Substitutions in a minibinder against a Sulfurimonas DUF3828 protein

The target was a DUF3828 domain-containing protein from Sulfurimonas, or possibly one domain of it.

Target sequence: MTKYFIFYIFFSLTIFASEVDNKPFRELVVSYNHGVLLAAKKKKFDHLQEYLTQEIYFKTWIWLESYQDNYLFMDALLLGIKFGEFNQDGITATLDTHEKWKYRYIDIFRKKVSSEPVKTDYDMRYFFIQLEDGTWKINHIKIIKEVNTPIEDK

Starting binder sequence: MRELVERLKAARTREEKDEVSAEILEEAGLSGFVPKGEHTKPLALSMARHIAALYEAQQAAREEEEQ

The two are predicted to dock like this:
């Protein structure tokens, strides 16, 4: 009887652990998006390595640096984010979002708006991988759907 | 990558620059990378130039170490 009770407790603990909610992944997505806005504003990128694997960090860094090379400031605002489907399979996971953003680009040299402001609706899928030390990072980001709507009142 | 970087330096027309930029991005694994907020085509050339600069810096460091 004691052997089956110990086995049942161990099995129950394993099931409970596998049902941990997706809060850490939601926090990674929020932190990543705030980190991108900070990087665009402050020209400081190192903090993104905390959220991103080296490969996706490199791609993100090159992209953000390219605005500086074109004398453009990405003036963006995250208006809202809603979390959708989450899946985890071993050391990989995915999390879907619906995001609303506001974008405009400012010509740094001329100090004036370079593009008409848009509101962008995204359906996103974030891909995560667990490193050897047990930490999770974003490994890939996919835009499933993007709808841009001009903003007439600024 | 060396040949692509030399082609980028030699490119004169918009078509030449766009073609070699796409090849550089593909070799660097950035083909099809579409970050949120991307709105313009000029970034492909700018990203390719960053990659080319990093490649040249890596080659200079390797040559210095081998000497």

Nothing was tested in the laboratory, and all structures and effects on binding were computed.

The first mutant of the starting design, which served as the reference, was F33→N + P42→L + H50→F. Binder F33 had rested against target K59 and W63, P42 had no stable contact, and H50 had lain against I62, E65 and D69, hydrogen-bonding to D69. Predicted binding was impaired, and the mutant could not be placed reliably on the target. Phenylalanine cannot supply histidine's hydrogen bond, which may have contributed.

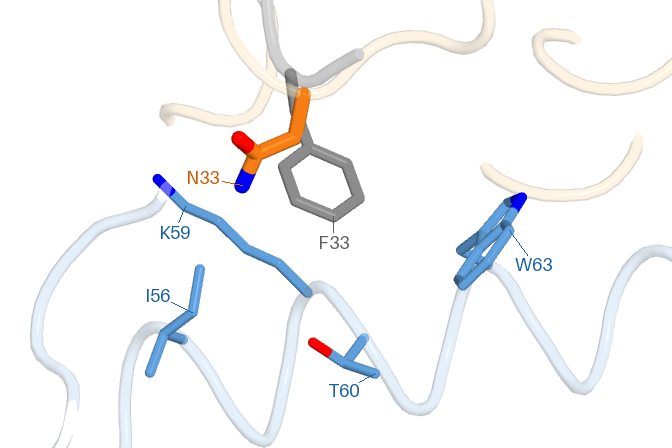
F33→N overlaid on the reference pose near target I56, K59, T60 and W63, with the old side chain gray, the new one orange and target residues blue. Each close-up shows one of several predicted models, with close polar atoms joined by dashes; the text counts only contacts that most of the models share.

In L43→F + S46→A + Y55→W, binder L43 had contacted target S66 and Y67, S46 had hydrogen-bonded to S66, and Y55 had no consistent partner. The computed verdict was impairment, with no dependable pose. Loss of the serine hydroxyl was one possible cause, although it was not tested alone.

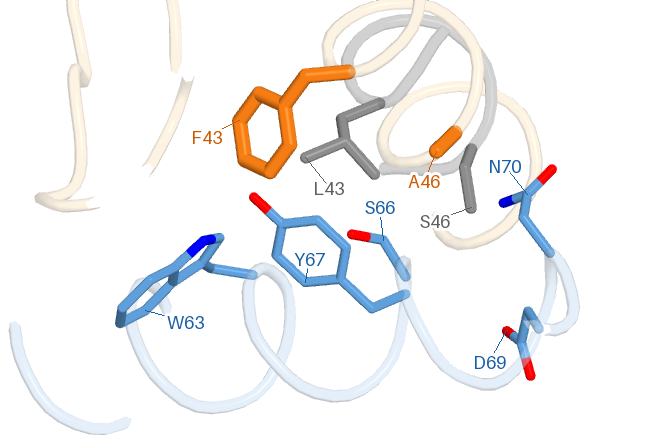
L43→F and S46→A beside target S66, Y67, D69 and N70.

P35→I + M47→W replaced two binder residues that had touched target W63. M47, in the third helix, had also contacted I62 and made a backbone hydrogen bond to S66. Following these substitutions, the binder was predicted to bind more weakly, and its position became uncertain. A rigid indole may have fitted poorly where flexible methionine had sat, or the loop may have needed proline's stiffness.

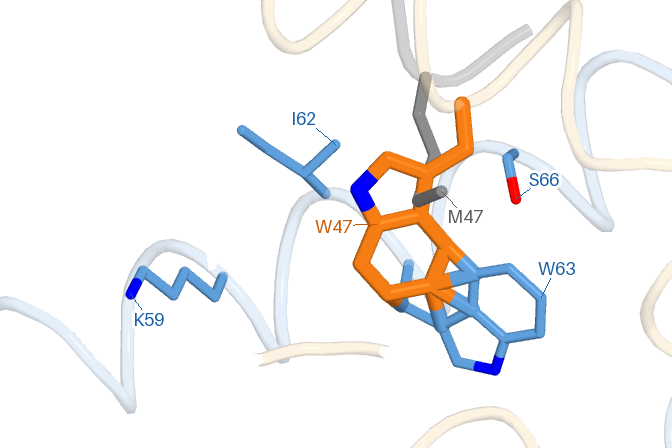
M47→W among target K59, I62, W63 and S66.

G29→W + K36→V + M47→W combined the same helix substitution with two in the loop. The binder's G29 backbone had hydrogen-bonded to target K59. Binder K36 had formed a salt bridge with target E99, hydrogen-bonded to target N33 and Y126, and lain against Y122, M124 and I143. The modelled interaction suffered, and no clear binding mode emerged. Valine has neither lysine's reach nor its charge, a plausible liability even though the tryptophans could also have contributed.

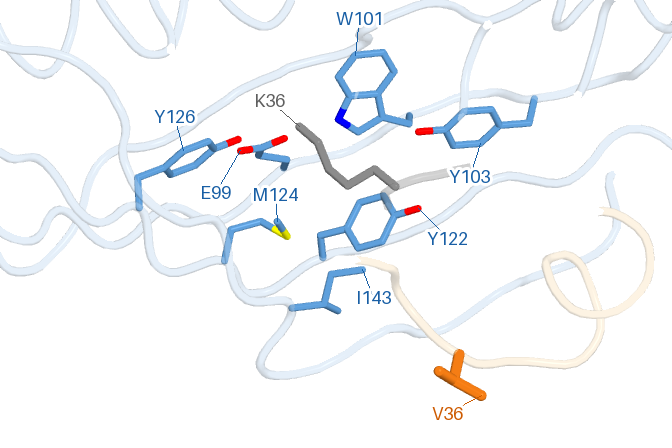
K36→V overlaid on the reference pose near target E99, Y122, M124, Y126 and I143.

F33→S + G37→L + S46→Y altered the binder residues that had met target K59 and W63, made backbone hydrogen bonds to Y105 and Y122, and bonded to S66, respectively. In silico, it looked like a downgrade. With no trustworthy pose, the loss of an aromatic ring could not be separated from added bulk at two small positions.

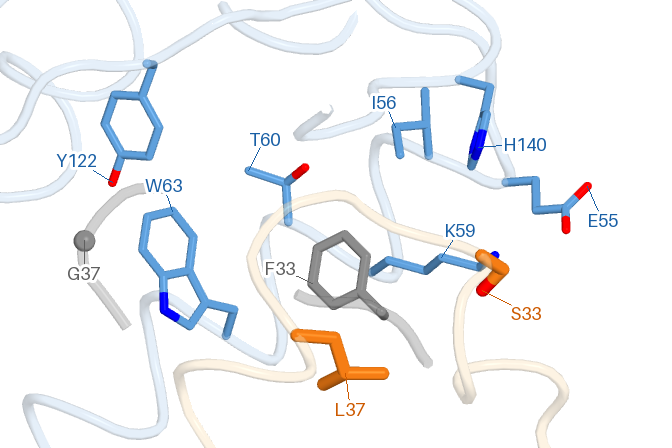
G37→L and F33→S overlaid on the reference pose near target K59, T60, W63 and Y122.

In L30→Q + K36→E + H39→N, binder L30 had leaned on target K59, K36 had paired with E99, and H39 had touched Y105. Binding was predicted to be impaired, and the arrangement of the complex was unresolved. Glutamate at position 36 would have faced the like charge of target E99, making repulsion a reasonable suspect.

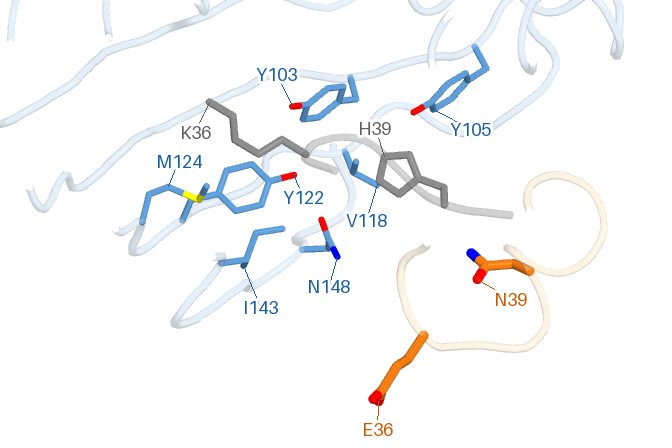
K36→E and H39→N overlaid on the reference pose near target Y103, Y105, Y122 and M124.

F33→Q + G37→M replaced the binder's ring beside target K59 and W63 and the glycine bonded to Y105 and Y122. The predicted verdict was essentially no change, and the reference was kept. Binder Q33 only grazed target K59, H140 and I141, while M37 had no lasting contact. Binder L43 gained target N70, but P35 lost W63 and L54 lost W61. These contacts did not explain the tolerance, though neither F33 nor G37 appeared indispensable.

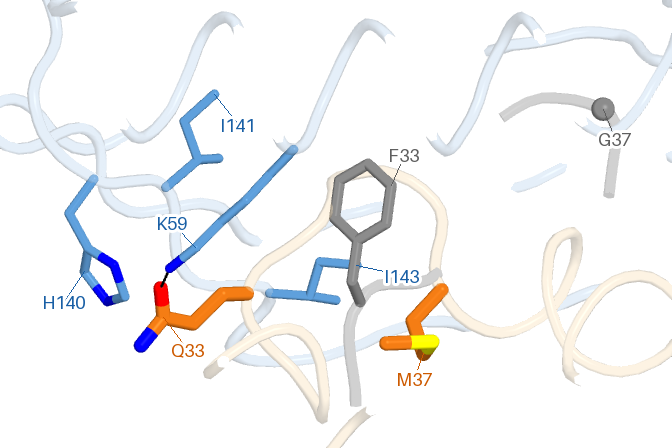
G37→M and F33→Q near target K59, H140, I141 and I143, with the old binder overlaid on the new pose.

L30→V + F33→L + K36→L changed both binder residues resting on target K59 and the lysine paired with E99. The mutant was expected to bind more weakly and lacked a credible pose. Leucine could have offered a nonpolar surface to target M124 and I143 but no salt bridge, suggesting that hydrophobicity alone was insufficient at position 36.

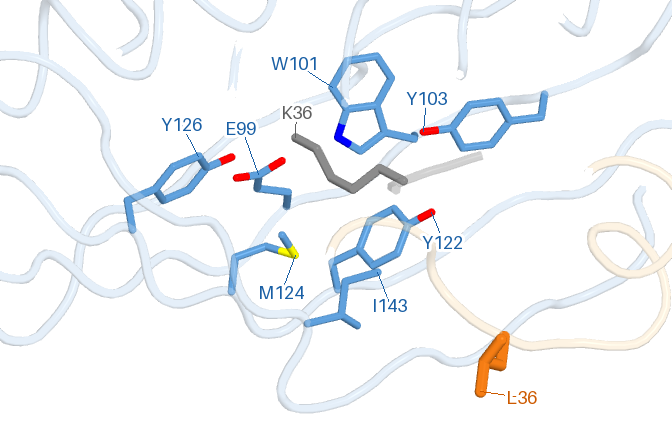
K36→L overlaid on the reference pose near target E99, M124, Y126 and I143.

In F33→I + L43→N + H50→K, the original binder residues had contacted target K59 and W63, S66 and Y67, and I62, E65 and D69, respectively. The predicted interaction suffered, leaving the placement in doubt. Lysine might have complemented acidic E65 and D69, but any such benefit apparently did not offset the other changes, including the loss of a nonpolar side chain beside Y67.

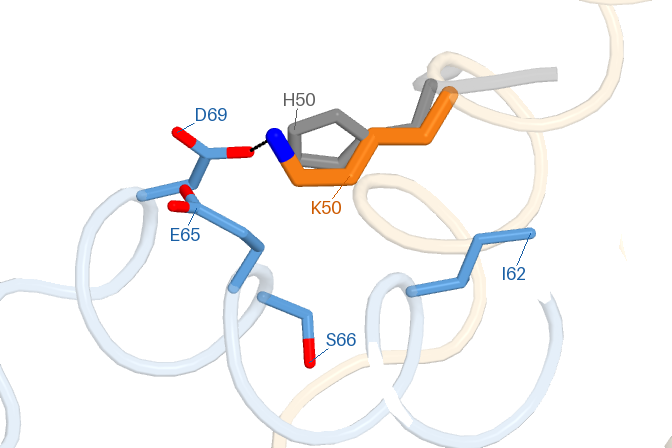
H50→K beside target I62, E65, S66 and D69.

K36→L + S46→H replaced the binder's partners for target E99 and S66. By computation, it looked like a downgrade, again without a reliable pose. Removing the lysine's polar bonds and crowding the serine's site were both plausible explanations.

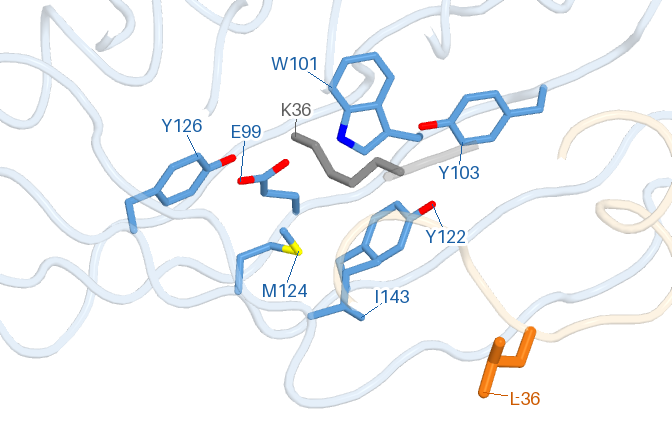
K36→L overlaid on the reference pose near target E99, W101, Y122 and Y126.

F33→M + G37→I + L43→E changed binder residues that had touched target W63, Y105 and Y67, respectively, among others. Predicted binding was impaired, and no convincing complex was obtained. Since positions 33 and 37 had tolerated other replacements, a charge against the Y67 ring was one candidate cause, though branched isoleucine might also have strained the loop.

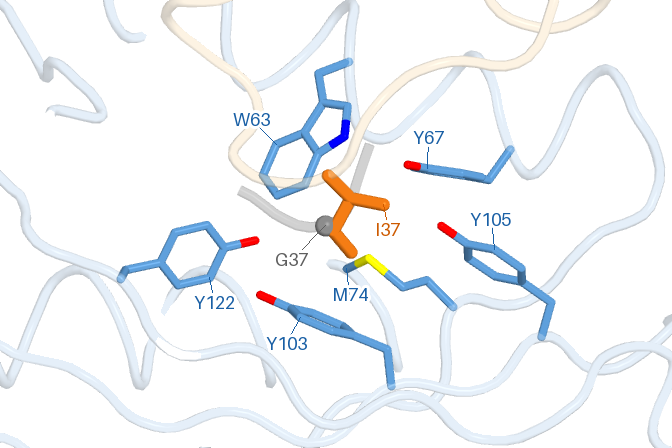
G37→I near target W63, Y67, Y105 and Y122.

In L30→F + E38→Q + L43→F, binder L30 had contacted target K59, E38 had brushed W63, Y67 and Y105, and L43 had lain on S66 and Y67. The computed verdict was a large improvement, and this mutant became the reference. F30 added target I62, F43 extended to N70 and L72, and Q38 remained in light contact with W63 and Y105. Binder H39 gained hydrogen bonds to target Y105 and T120, and S46 reached D69, while M47 lost its backbone bond to S66. The larger rings probably covered more nonpolar surface, although no substitution was isolated. The earlier setback with L43→F may therefore have come from its companions.

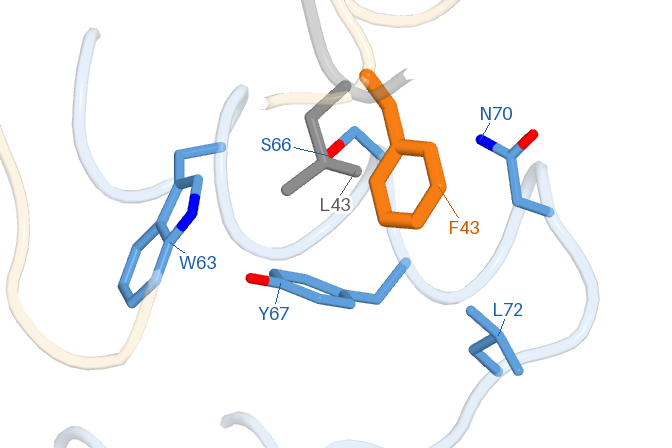
L43→F among target W63, S66, Y67, N70 and L72.

G32→S + Y55→W changed a binder glycine that had skimmed target H140 and a helix tyrosine with no persistent contact. Following these substitutions, the binder was predicted to bind more strongly, and both were carried into the new reference. S32 lightly touched target K59 and H140, and W55 still had no regular partner, so their contacts did not explain the gain. Serine may have restrained the loop.

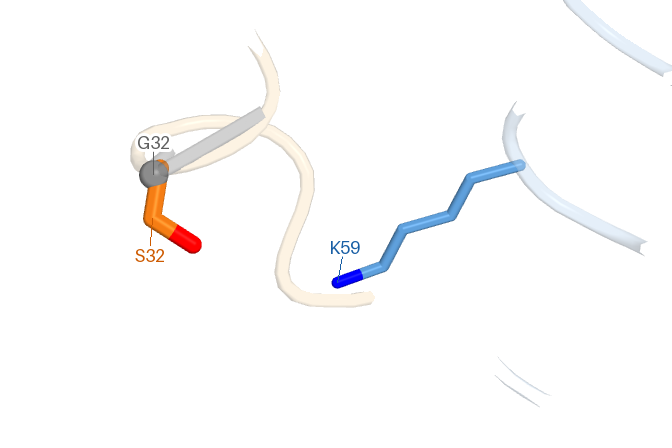
G32→S beside target K59.

H39→P + T40→S + F43→I was built on that reference. There, binder H39 had lain against target Y103, Y105 and V118 and hydrogen-bonded to Y105, T120 and N148. T40 had grazed Y67, and F43 had spanned S66, Y67, N70 and L72. The modelled interaction suffered greatly. P39 and S40 held no stable contacts, and I43 no longer reached target L72. Binder K36 traded target M124 and I143 for Y103, and G37 lost its bond to Y105. New contacts from binder M47 and H50 apparently could not compensate for the missing histidine network and the smaller residue at 43.

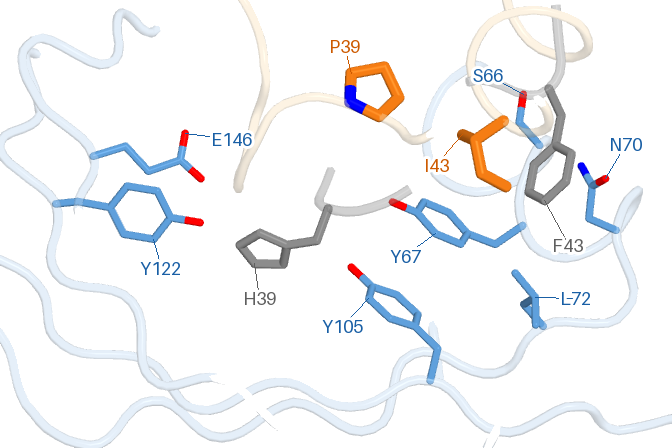
F43→I and H39→P near target Y67, N70, L72 and Y105.

In A28→E + F30→K, binder A28, in the second helix, had made marginal contact with target K59, and F30 had covered K59 and I62. In silico, it looked like a severe downgrade. E28 formed a salt bridge with K59, but K30 found no consistent partner. The loop rearranged its contacts: binder S32, V34 and K36 gained interactions with target I141, I143 and W63, respectively, while G29, G37 and Q38 lost hydrogen bonds to K59, Y105 and W63. An exposed ion pair was probably a poor exchange for the ring's packing.

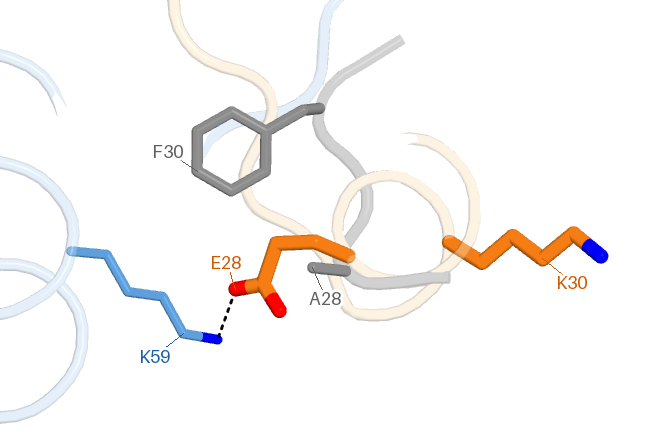
F30→K and A28→E beside target K59, with the old binder overlaid on the new pose.

In F30→I + F33→L + S46→V, binder F30 had contacted target K59 and I62, F33 had met K59, T60 and W63, and S46 had touched S66 and D69 while hydrogen-bonding to N70. Predicted binding was greatly impaired, and no pose could be assigned with certainty. Two rings and a hydroxyl were removed together, so lost packing and lost hydrogen bonding could each have mattered.

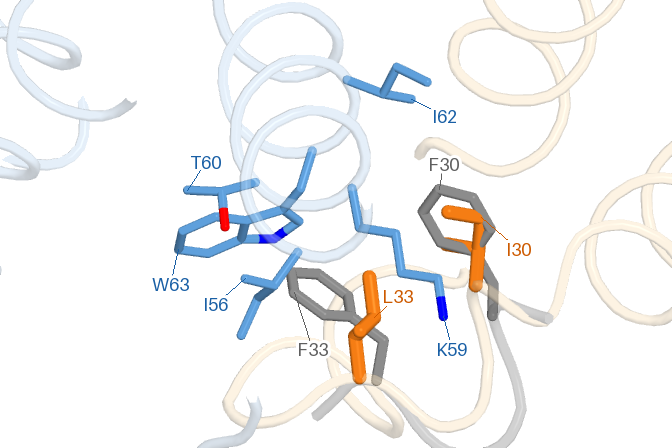
F33→L and F30→I overlaid on the reference pose near target K59, T60, I62 and W63.

H39→N + F43→Y + S46→G replaced the binder's histidine against target Y103 and Y105, its ring reaching L72, and its serine bonded to N70. The computed verdict was a large impairment. N39 merely brushed target E146 and N148, Y43 lay against Y67 and Y105 instead of reaching L72, and G46 retained only faint contacts. Binder Q38 lost its bond to target W63, M47 gained S66, and L54 exchanged I62 for F58. Asparagine seemed unable to replace histidine's ring, and the tyrosine hydroxyl may have been unsuited to the site near L72.

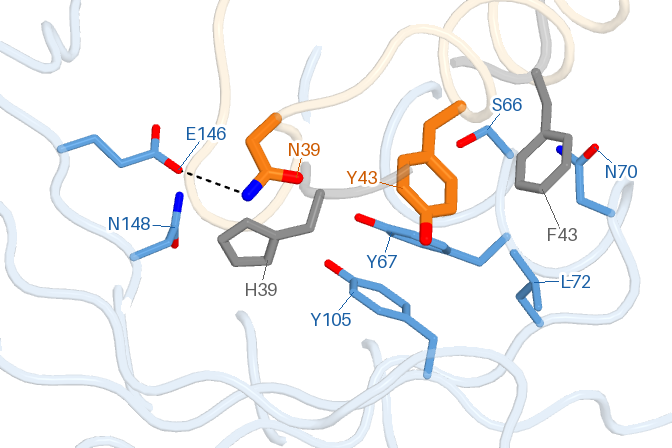
H39→N and F43→Y near target Y67, L72, Y105, E146 and N148.

The best design carried L30→F + G32→S + E38→Q + L43→F + Y55→W. It was predicted to bind far better than the starting design, with a confidently modelled interface.

Final binder sequence: MRELVERLKAARTREEKDEVSAEILEEAGFSSFVPKGQHTKPFALSMARHIAALWEAQQAAREEEEQ

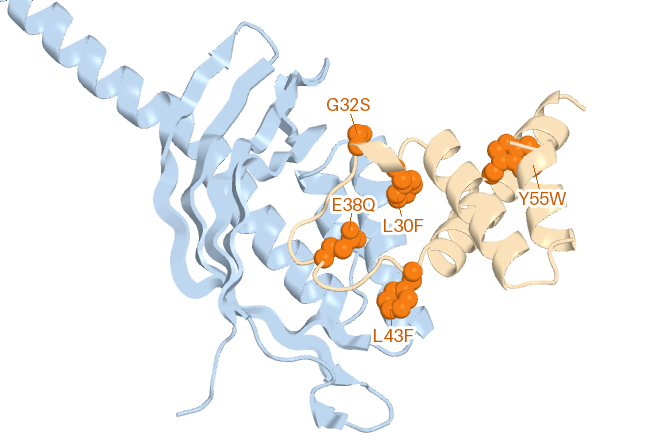
The final complex, with the target pale blue, the binder pale orange and side chains that differ from the start as orange spheres.

Overall, the predictions favored a binder whose loop and third helix lay along the target helix bearing K59 to N70, with the loop also reaching the nearby strands. The preferred loop had phenylalanine at 30 against target K59 and I62, and at 43 against Y67 and L72. It kept lysine at 36 for target E99 and Y126, and histidine at 39 for Y103, Y105 and T120. In the binder's helix, the favored residues were a small hydroxyl-bearing serine at 46, a flexible methionine at 47 against target I62 and W63, and a histidine at 50 bonded to D69. Q38, S32 and W55 accompanied the predicted gains, whereas positions 33 and 37 tolerated one pair of replacements.

The models argued against removing or reversing the charge at binder position 36, replacing H39, S46 or H50, putting tryptophan at 47, and using charged, polar or smaller residues at 30 and 43. Because every mutant combined substitutions, each of these preferences remained an inference.